# Fitting a helical minibinder to the chaperone Skp

The surface this binder covers is a long stretch of helices, where hydrophobic patches alternate with charged and amide side chains. It belongs to the putative outer membrane chaperone Skp (OmpH) of Betaproteobacteria, of which the sequence below may be one domain. The 68-residue binder lays two helices and a short terminal loop along it.

Target sequence: MKLMTRLTRYTLSASLCTAALLSCVPALAQTAPAKPSANAAASSGKIGFINTERILKDSALAKAAQQKLEAEFSKRDKELQDMAAKIKALNQKLEKDGPVMSDSDRINTQQQLVEMNREFQRKQREFGEDLNAKRNAALAIVLDKANKVVKEIAEKDNYDIIFQDAVYVNPRIDITDKVLKALDASGK

Starting binder: SRFEERAELFLGLYRLLQAAYQRFFRRARDDDDDDDDLRRRARRMDRALDAFEAFKSFFMAYYLDFFD

Predicted complex (target, then binder):
Amino acid sequence: MKLMTRLTRYTLSASLCTAALLSCVPALAQTAPAKPSANAAASSGKIGFINTERILKDSALAKAAQQKLEAEFSKRDKELQDMAAKIKALNQKLEKDGPVMSDSDRINTQQQLVEMNREFQRKQREFGEDLNAKRNAALAIVLDKANKVVKEIAEKDNYDIIFQDAVYVNPRIDITDKVLKALDASGK
Amino acid sequence: SRFEERAELFLGLYRLLQAAYQRFFRRARDDDDDDDDLRRRARRMDRALDAFEAFKSFFMAYYLDFFD
Repeated sequence: MKLMTRLTRYTLSASLCTAALLSCVPALAQTAPAKPSANAAASSGKIGFINTERILKDSALAKAAQQKLEAEFSKRDKELQDMAAKIKALNQKLEKDGPVMSDSDRINTQQQLVEMNREFQRKQREFGEDLNAKRNAALAIVLDKANKVVKEIAEKDNYDIIFQDAVYVNPRIDITDKVLKALDASGK
Repeated sequence: SRFEERAELFLGLYRLLQAAYQRFFRRARDDDDDDDDLRRRARRMDRALDAFEAFKSFFMAYYLDFFD
């Protein structure tokens, strides 16, 4: 019990050093680029790292987003395959029956082929554009939610900065697994 | 940004191959309509369809595995 009272006074002395860090904040507020002076005053910052690639690969949220895209675009891929099969059937009809078809039947089949290919080309373009747009939107949602979880962890655990891109990272500062667990626990 | 650059590259490849298919189809459509041309045209169209559909399947599989 007496040792705890001495530790309490030592802790209060550490709090006074924290108050000295706060005294540097007013100079930062006067100069407008707000953030760096507070960090510069706190010489021993806590650093973290996240591997964003692992967040995108391993999170339940990212896997669910990927599965949703796969379901939609597998269906659209099948529709395009079916259209391609119909175009091939008309091509094969012209190859096999062309010499014995009447001129009007041959022309009508060729016109049908042109129209089907025009619709097919439109849907091919839409497939590529929609896949790109929806993939980027899904990634943005996953990263936005991950960034919120990272911010919550950083505030709770007193991180000054968390890096997401580095040539080398000591595993000691890597919080990717912690972020993944928190992100999956949120269910979203 | 690496994901955005890779995605833009693959979308660019998809657009290039689609444009090549469209050009091939227009050239085949604009040829004269004699019977010898119809048979050769049909085979070229089938090969072009097969090539683009194979690439589309690859493009979809790779692009949806955006976490590799």

All structures and binding effects described here are computed, not measured. Each variant is compared with its parent, the best design so far. Swaps come in groups, so explanations for individual ones are inferences.

## 1. R43K and D46N

With R43K and D46N, the binder is predicted to hold the target more tightly. Binder Asn46 keeps the hydrogen bond to target Asn91, adds one to the backbone of target Lys88, and removes a negative charge near target Glu95, plausibly easing repulsion. Binder Lys43 preserves the salt bridge to that glutamate. Both swaps carry forward.

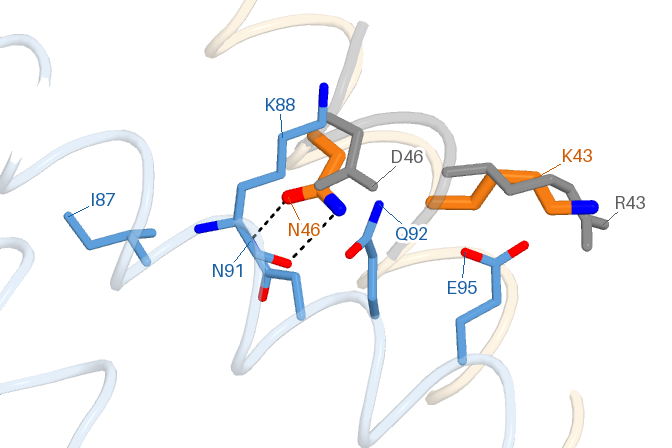
D46N and R43K, with old side chains gray, new ones orange, and target residues including Lys88, Asn91 and Glu95 blue. The close-ups each come from a single predicted structure, whose polar contacts are dashed; the text counts only contacts that most of the models share.

## 2. R29L and K56R

For R29L and K56R, the computed binding verdict is an improvement. Binder Arg56 retains the salt bridge to target Asp77, and its broader guanidinium group also hydrogen-bonds to target Gln124, a likely benefit. Binder Leu29 rests against target Val114, as arginine does. This variant becomes the parent.

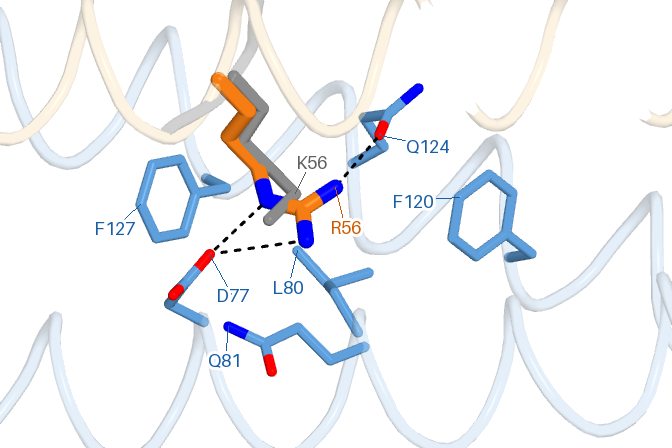
K56R among target Asp77, Leu80, Gln124 and Phe127.

## 3. R39H and F59M

The R39H, F59M variant is expected to bind worse. Binder His39 gains a hydrogen bond to target Glu95, but binder Met59 only grazes target Leu131, whereas phenylalanine covers both Gly128 and Leu131. The pose shifts, perhaps for want of that flat ring. The parent stays.

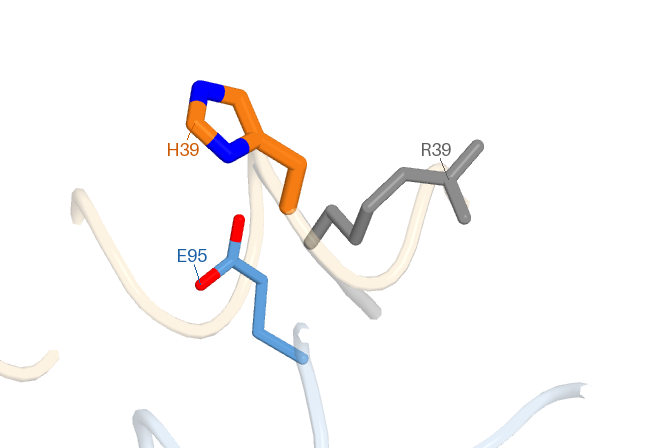
R39H beside target Glu95, with the old binder laid onto the new pose.

## 4. L11W, F25Q and A42P

With L11W, F25Q and A42P, the modelled binder holds less tightly. Binder Trp11 and Pro42 both widen their contacts, but binder Gln25 gives up the ring's packing against target Val114. That loss, or proline's tendency to disrupt a helix, may outweigh the gains. None is kept.

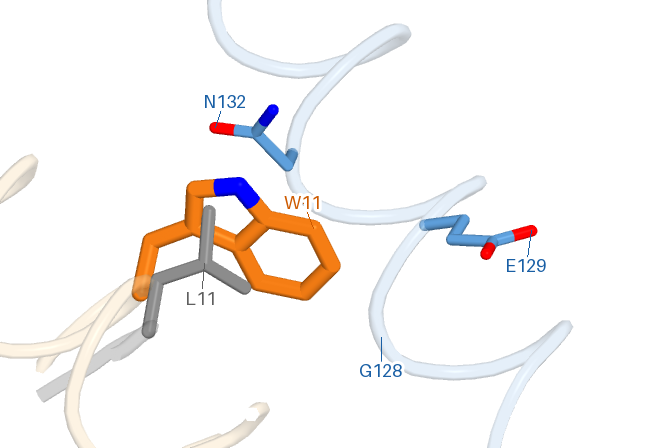
L11W beside target Gly128, Glu129 and Asn132.

## 5. F3W, Y21R and K43L

For F3W, Y21R and K43L, predicted binding is about steady. Although the pose moves, binder Trp3 still lies against target Arg135, and binder Arg21 inherits tyrosine's hydrogen bond to target Asn117. Binder Leu43 loses touch with target Glu95. The parent is unchanged.

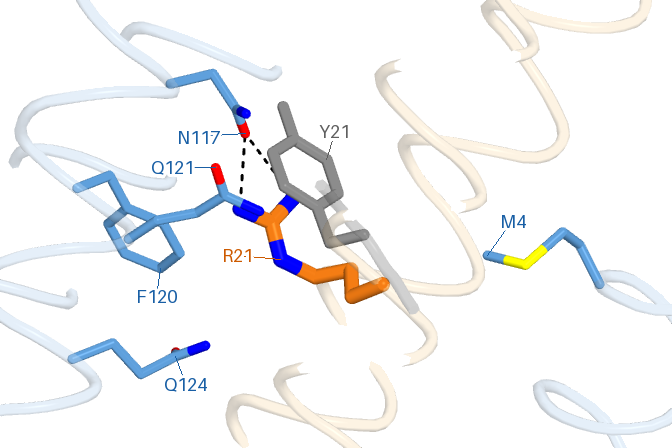
Y21R near target Asn117, Phe120 and Gln121.

## 6. E4S, Q22F and K43W

The E4S, Q22F, K43W variant is predicted to bind worse. Binder Ser4 cannot replace glutamate's salt bridge to target Arg135, the likeliest cost. Binder Phe22 and Trp43 bring larger nonpolar surfaces to the same polar partners, target Gln121 and Glu95. The swaps are dropped.

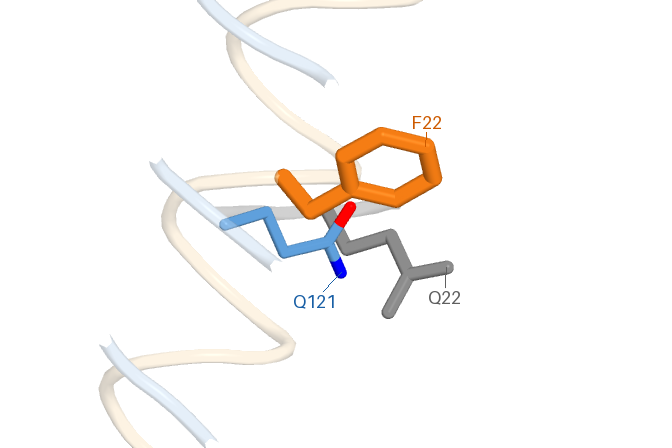
Q22F beside target Gln121.

## 7. Q22E, K43R and Y63Q

With Q22E, K43R and Y63Q, binding is computed to be tighter. Binder Glu22 forms a salt bridge with target Arg125, and the restored binder Arg43 forms one with target Glu95. These charge pairs may outweigh binder Gln63's loss of tyrosine's contacts with target Asn132. Binder Phe3 also settles against target Thr52 and Leu56. All three swaps carry forward.

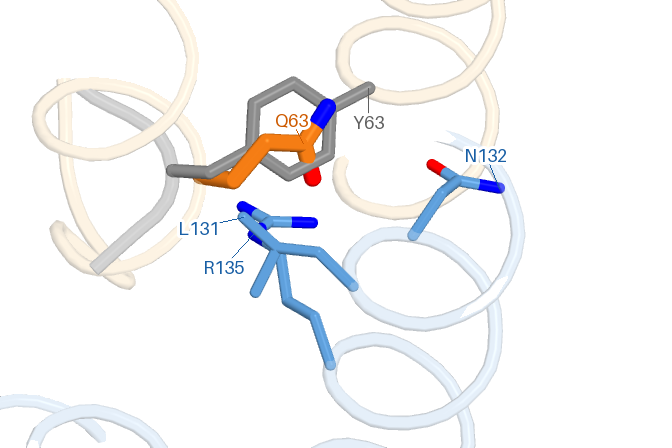
Y63Q beside target Leu131, Asn132 and Arg135.

## 8. R2E, E4K and R56Q

For R2E, E4K and R56Q, the predicted binding verdict is much worse. The binder loses salt bridges from Arg2 to target Asp165 and from Arg56 to target Asp77, while its Gln56 retains only packing against target Phe127. Binder Lys4 scarcely reaches target Asn136. Abandoning both aspartates probably matters most, and the parent stands.

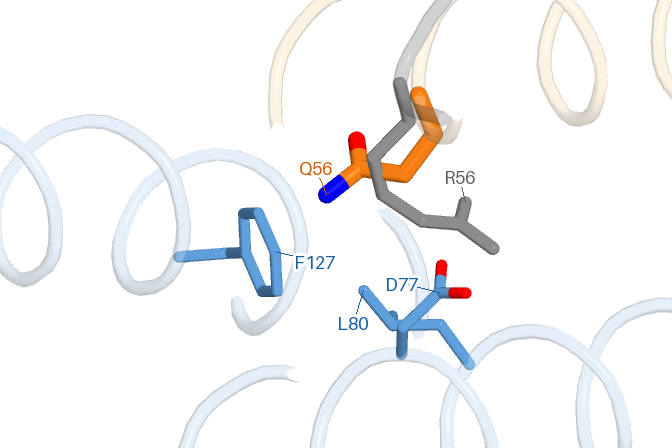
R56Q near target Asp77, Leu80 and Phe127, with the old binder laid onto the new pose.

## 9. F10A, R39Y and L64W

The F10A, R39Y, L64W variant is expected to bind less well. Binder Trp64 reaches target Phe73 and Leu131, but its backbone loses a hydrogen bond to target Gln66. Binder Tyr39 leaves target Glu95 for Gly98 and Pro99. Binder position 10 has no lasting target contact either way, so any effect there may be internal. The parent remains.

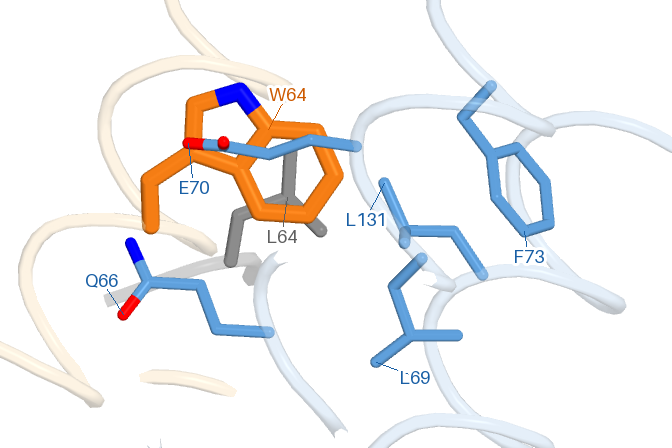
L64W among target Gln66, Leu69, Glu70, Phe73 and Leu131.

## 10. R2E, Y14S and E53Q

With R2E, Y14S and E53Q, the binder is predicted to hold far less tightly. Binder Tyr14 hydrogen-bonds to the backbone of target Gln124 and covers target Gly128; serine seems too short for either job. Binder Glu2 again forfeits the bridge to target Asp165. New packing of binder Gln53 against target Phe120 does not rescue the variant, which is discarded.

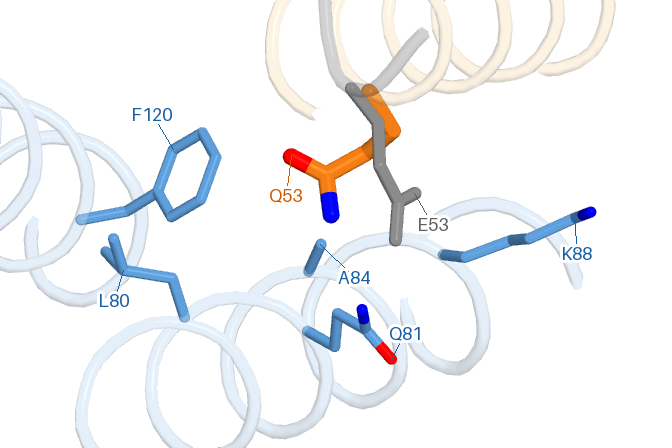
E53Q near target Gln81, Ala84, Lys88 and Phe120.

## 11. R43Q, M45Y and R56S

For R43Q, M45Y and R56S, computed binding worsens. Binder Gln43 and Ser56 still reach target Glu95 and Asp77, respectively, but neither can form a salt bridge. Binder Tyr45 gains a hydrogen bond to target Asn117 in a shifted pose, apparently too little compensation. The parent is retained.

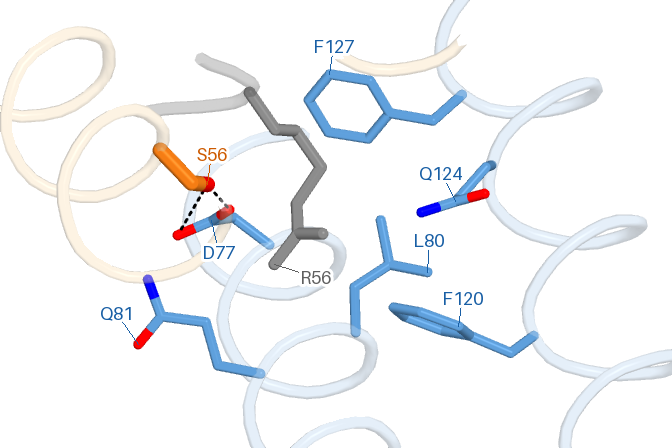
R56S among target Asp77, Leu80, Gln124 and Phe127.

## 12. A7W, R15K and F25L

The A7W, R15K, F25L variant binds worse in the prediction. Binder Trp7 adds contacts with target Leu131 and Asn132, though its bulk may cause the accompanying shift in pose. Binder Lys15 loses arginine's bridge to target Glu129 despite keeping the charge, and binder Leu25 misses target Val114. Nothing carries forward.

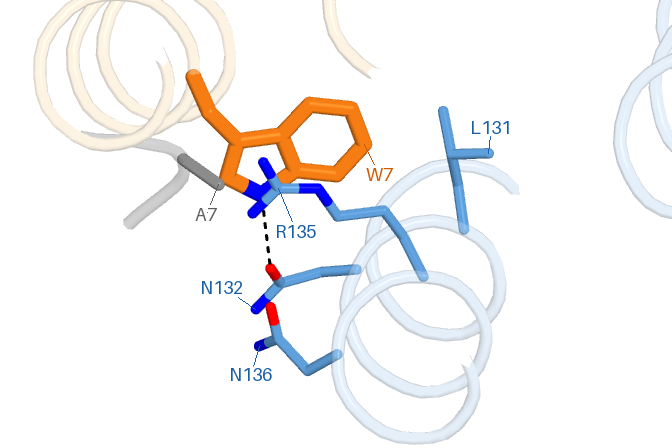
A7W beside target Leu131, Asn132, Arg135 and Asn136.

## 13. L49F, L64H and F66Y

With L49F, L64H and F66Y, predicted binding is far weaker. No reliable pose emerges, so new contacts cannot explain the result. In the parent, binder Leu49 nestles against target Ile87, Lys88 and Phe120, while binder Leu64 and Phe66 both meet target Leu69. Added bulk or polarity may disturb these patches. The parent stays.

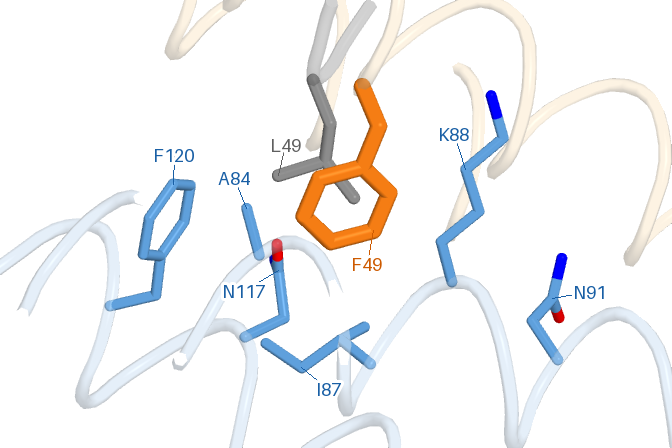
L49F near target Ile87, Lys88 and Phe120.

## 14. F3Y, E8N and L38K

For F3Y, E8N and L38K, modelled binding improves. Binder Tyr3 keeps phenylalanine's contacts and extends to target Leu139. Where glutamate only brushes target Asn132, binder Asn8 hydrogen-bonds to it and to target Asn136, suggesting that an amide suits these amides. Binder Lys38 gives up leucine's contact with target Leu94. This variant becomes the parent.

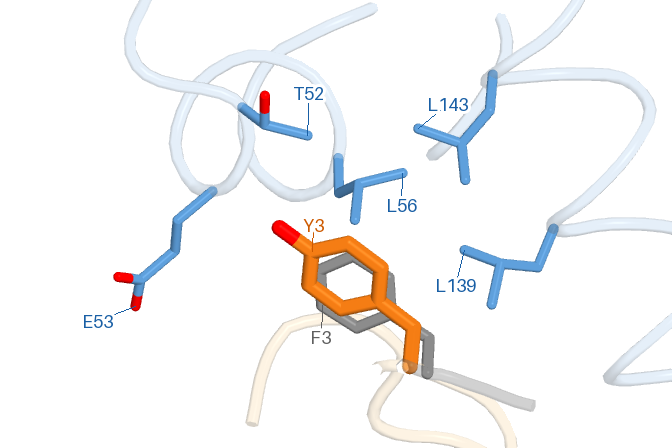
F3Y among target Thr52, Leu56, Leu139 and Leu143.

## 15. Y3E and N46L

The Y3E, N46L variant is expected to bind much worse. Binder Glu3 loses the ring's contacts with target Thr52, Leu56 and Leu139, binder Leu46 cannot keep the hydrogen bond to target Asn91, and the pose moves. A charge facing leucines and a hydrocarbon facing polar groups both look mismatched. Neither is kept.

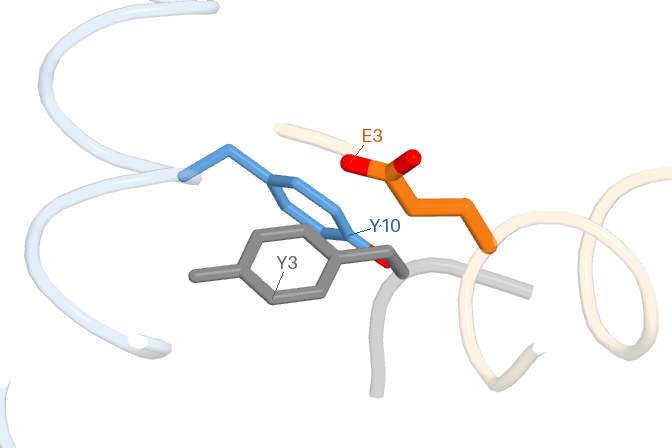
Y3E and target Tyr10, with the old binder laid onto the new pose.

## 16. F66L and F67A

With F66L and F67A, the binder is predicted to hold about as tightly. Binder Leu66 trades broad packing for contact with target Ala62 and a backbone hydrogen bond to target Arg135. Binder Ala67 loses target Leu56 but keeps Lys57. The terminal rings seem dispensable, although the parent is retained.

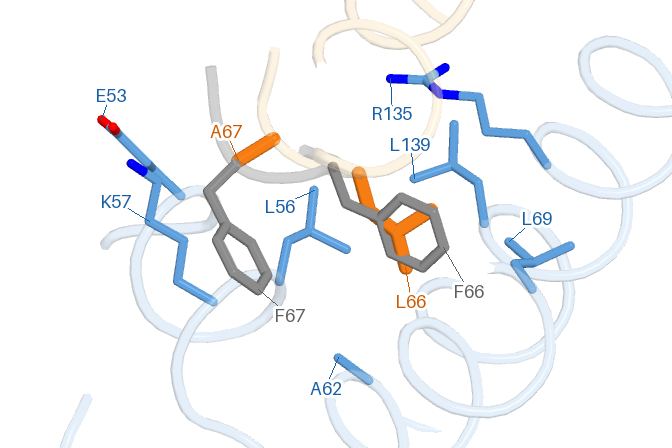
F66L and F67A near target Leu56, Lys57, Ala62 and Arg135.

## What the target wants from a binder

The best design is variant 14, predicted to bind far better than the start, with a confidently modelled interface. It carries F3Y, E8N, Q22E, R29L, L38K, D46N, K56R and Y63Q.

Final binder: SRYEERANLFLGLYRLLQAAYERFFRRALDDDDDDDDKRRRARRMNRALDAFEAFRSFFMAYQLDFFD

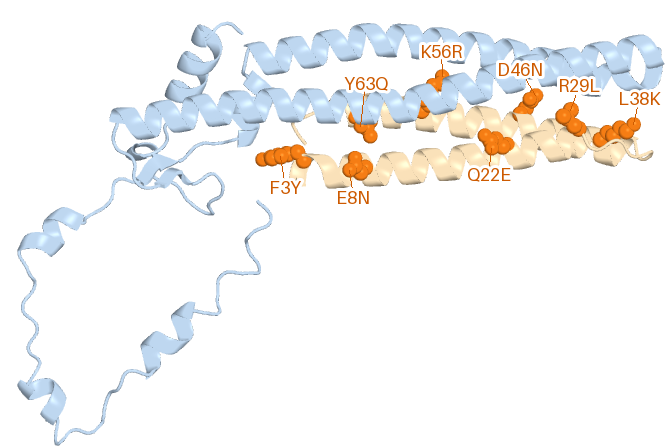
The final complex, with the target pale blue, the binder pale orange and side chains that differ from the start as orange spheres.

The predictions favor matching this surface patch by patch, though no swap is tested alone. On the binder's first helix, they favor aromatic rings at positions 3, 14 and 25, against target Leu56, Gly128 and Val114, respectively. On the second, binder Leu49, Phe59, Met60 and Leu64 supply hydrophobic packing.

Around these contacts, the favored designs pair opposite charges: binder Arg15, Arg43 and Arg56 with target Glu129, Glu95 and Asp77, and binder Glu22 with target Arg125. Small amides at binder positions 8 and 46 suit the target's asparagines. Binder positions 21, 66 and 67 appear more tolerant.

The predictions discourage removing the binder's bridging arginines, replacing its rings at 14, 25 or 59, or placing an acid at 3 or 46. Extra bulk is no shortcut: variants with tryptophan at binder position 7, 11 or 64 gain local contacts yet are predicted to bind worse.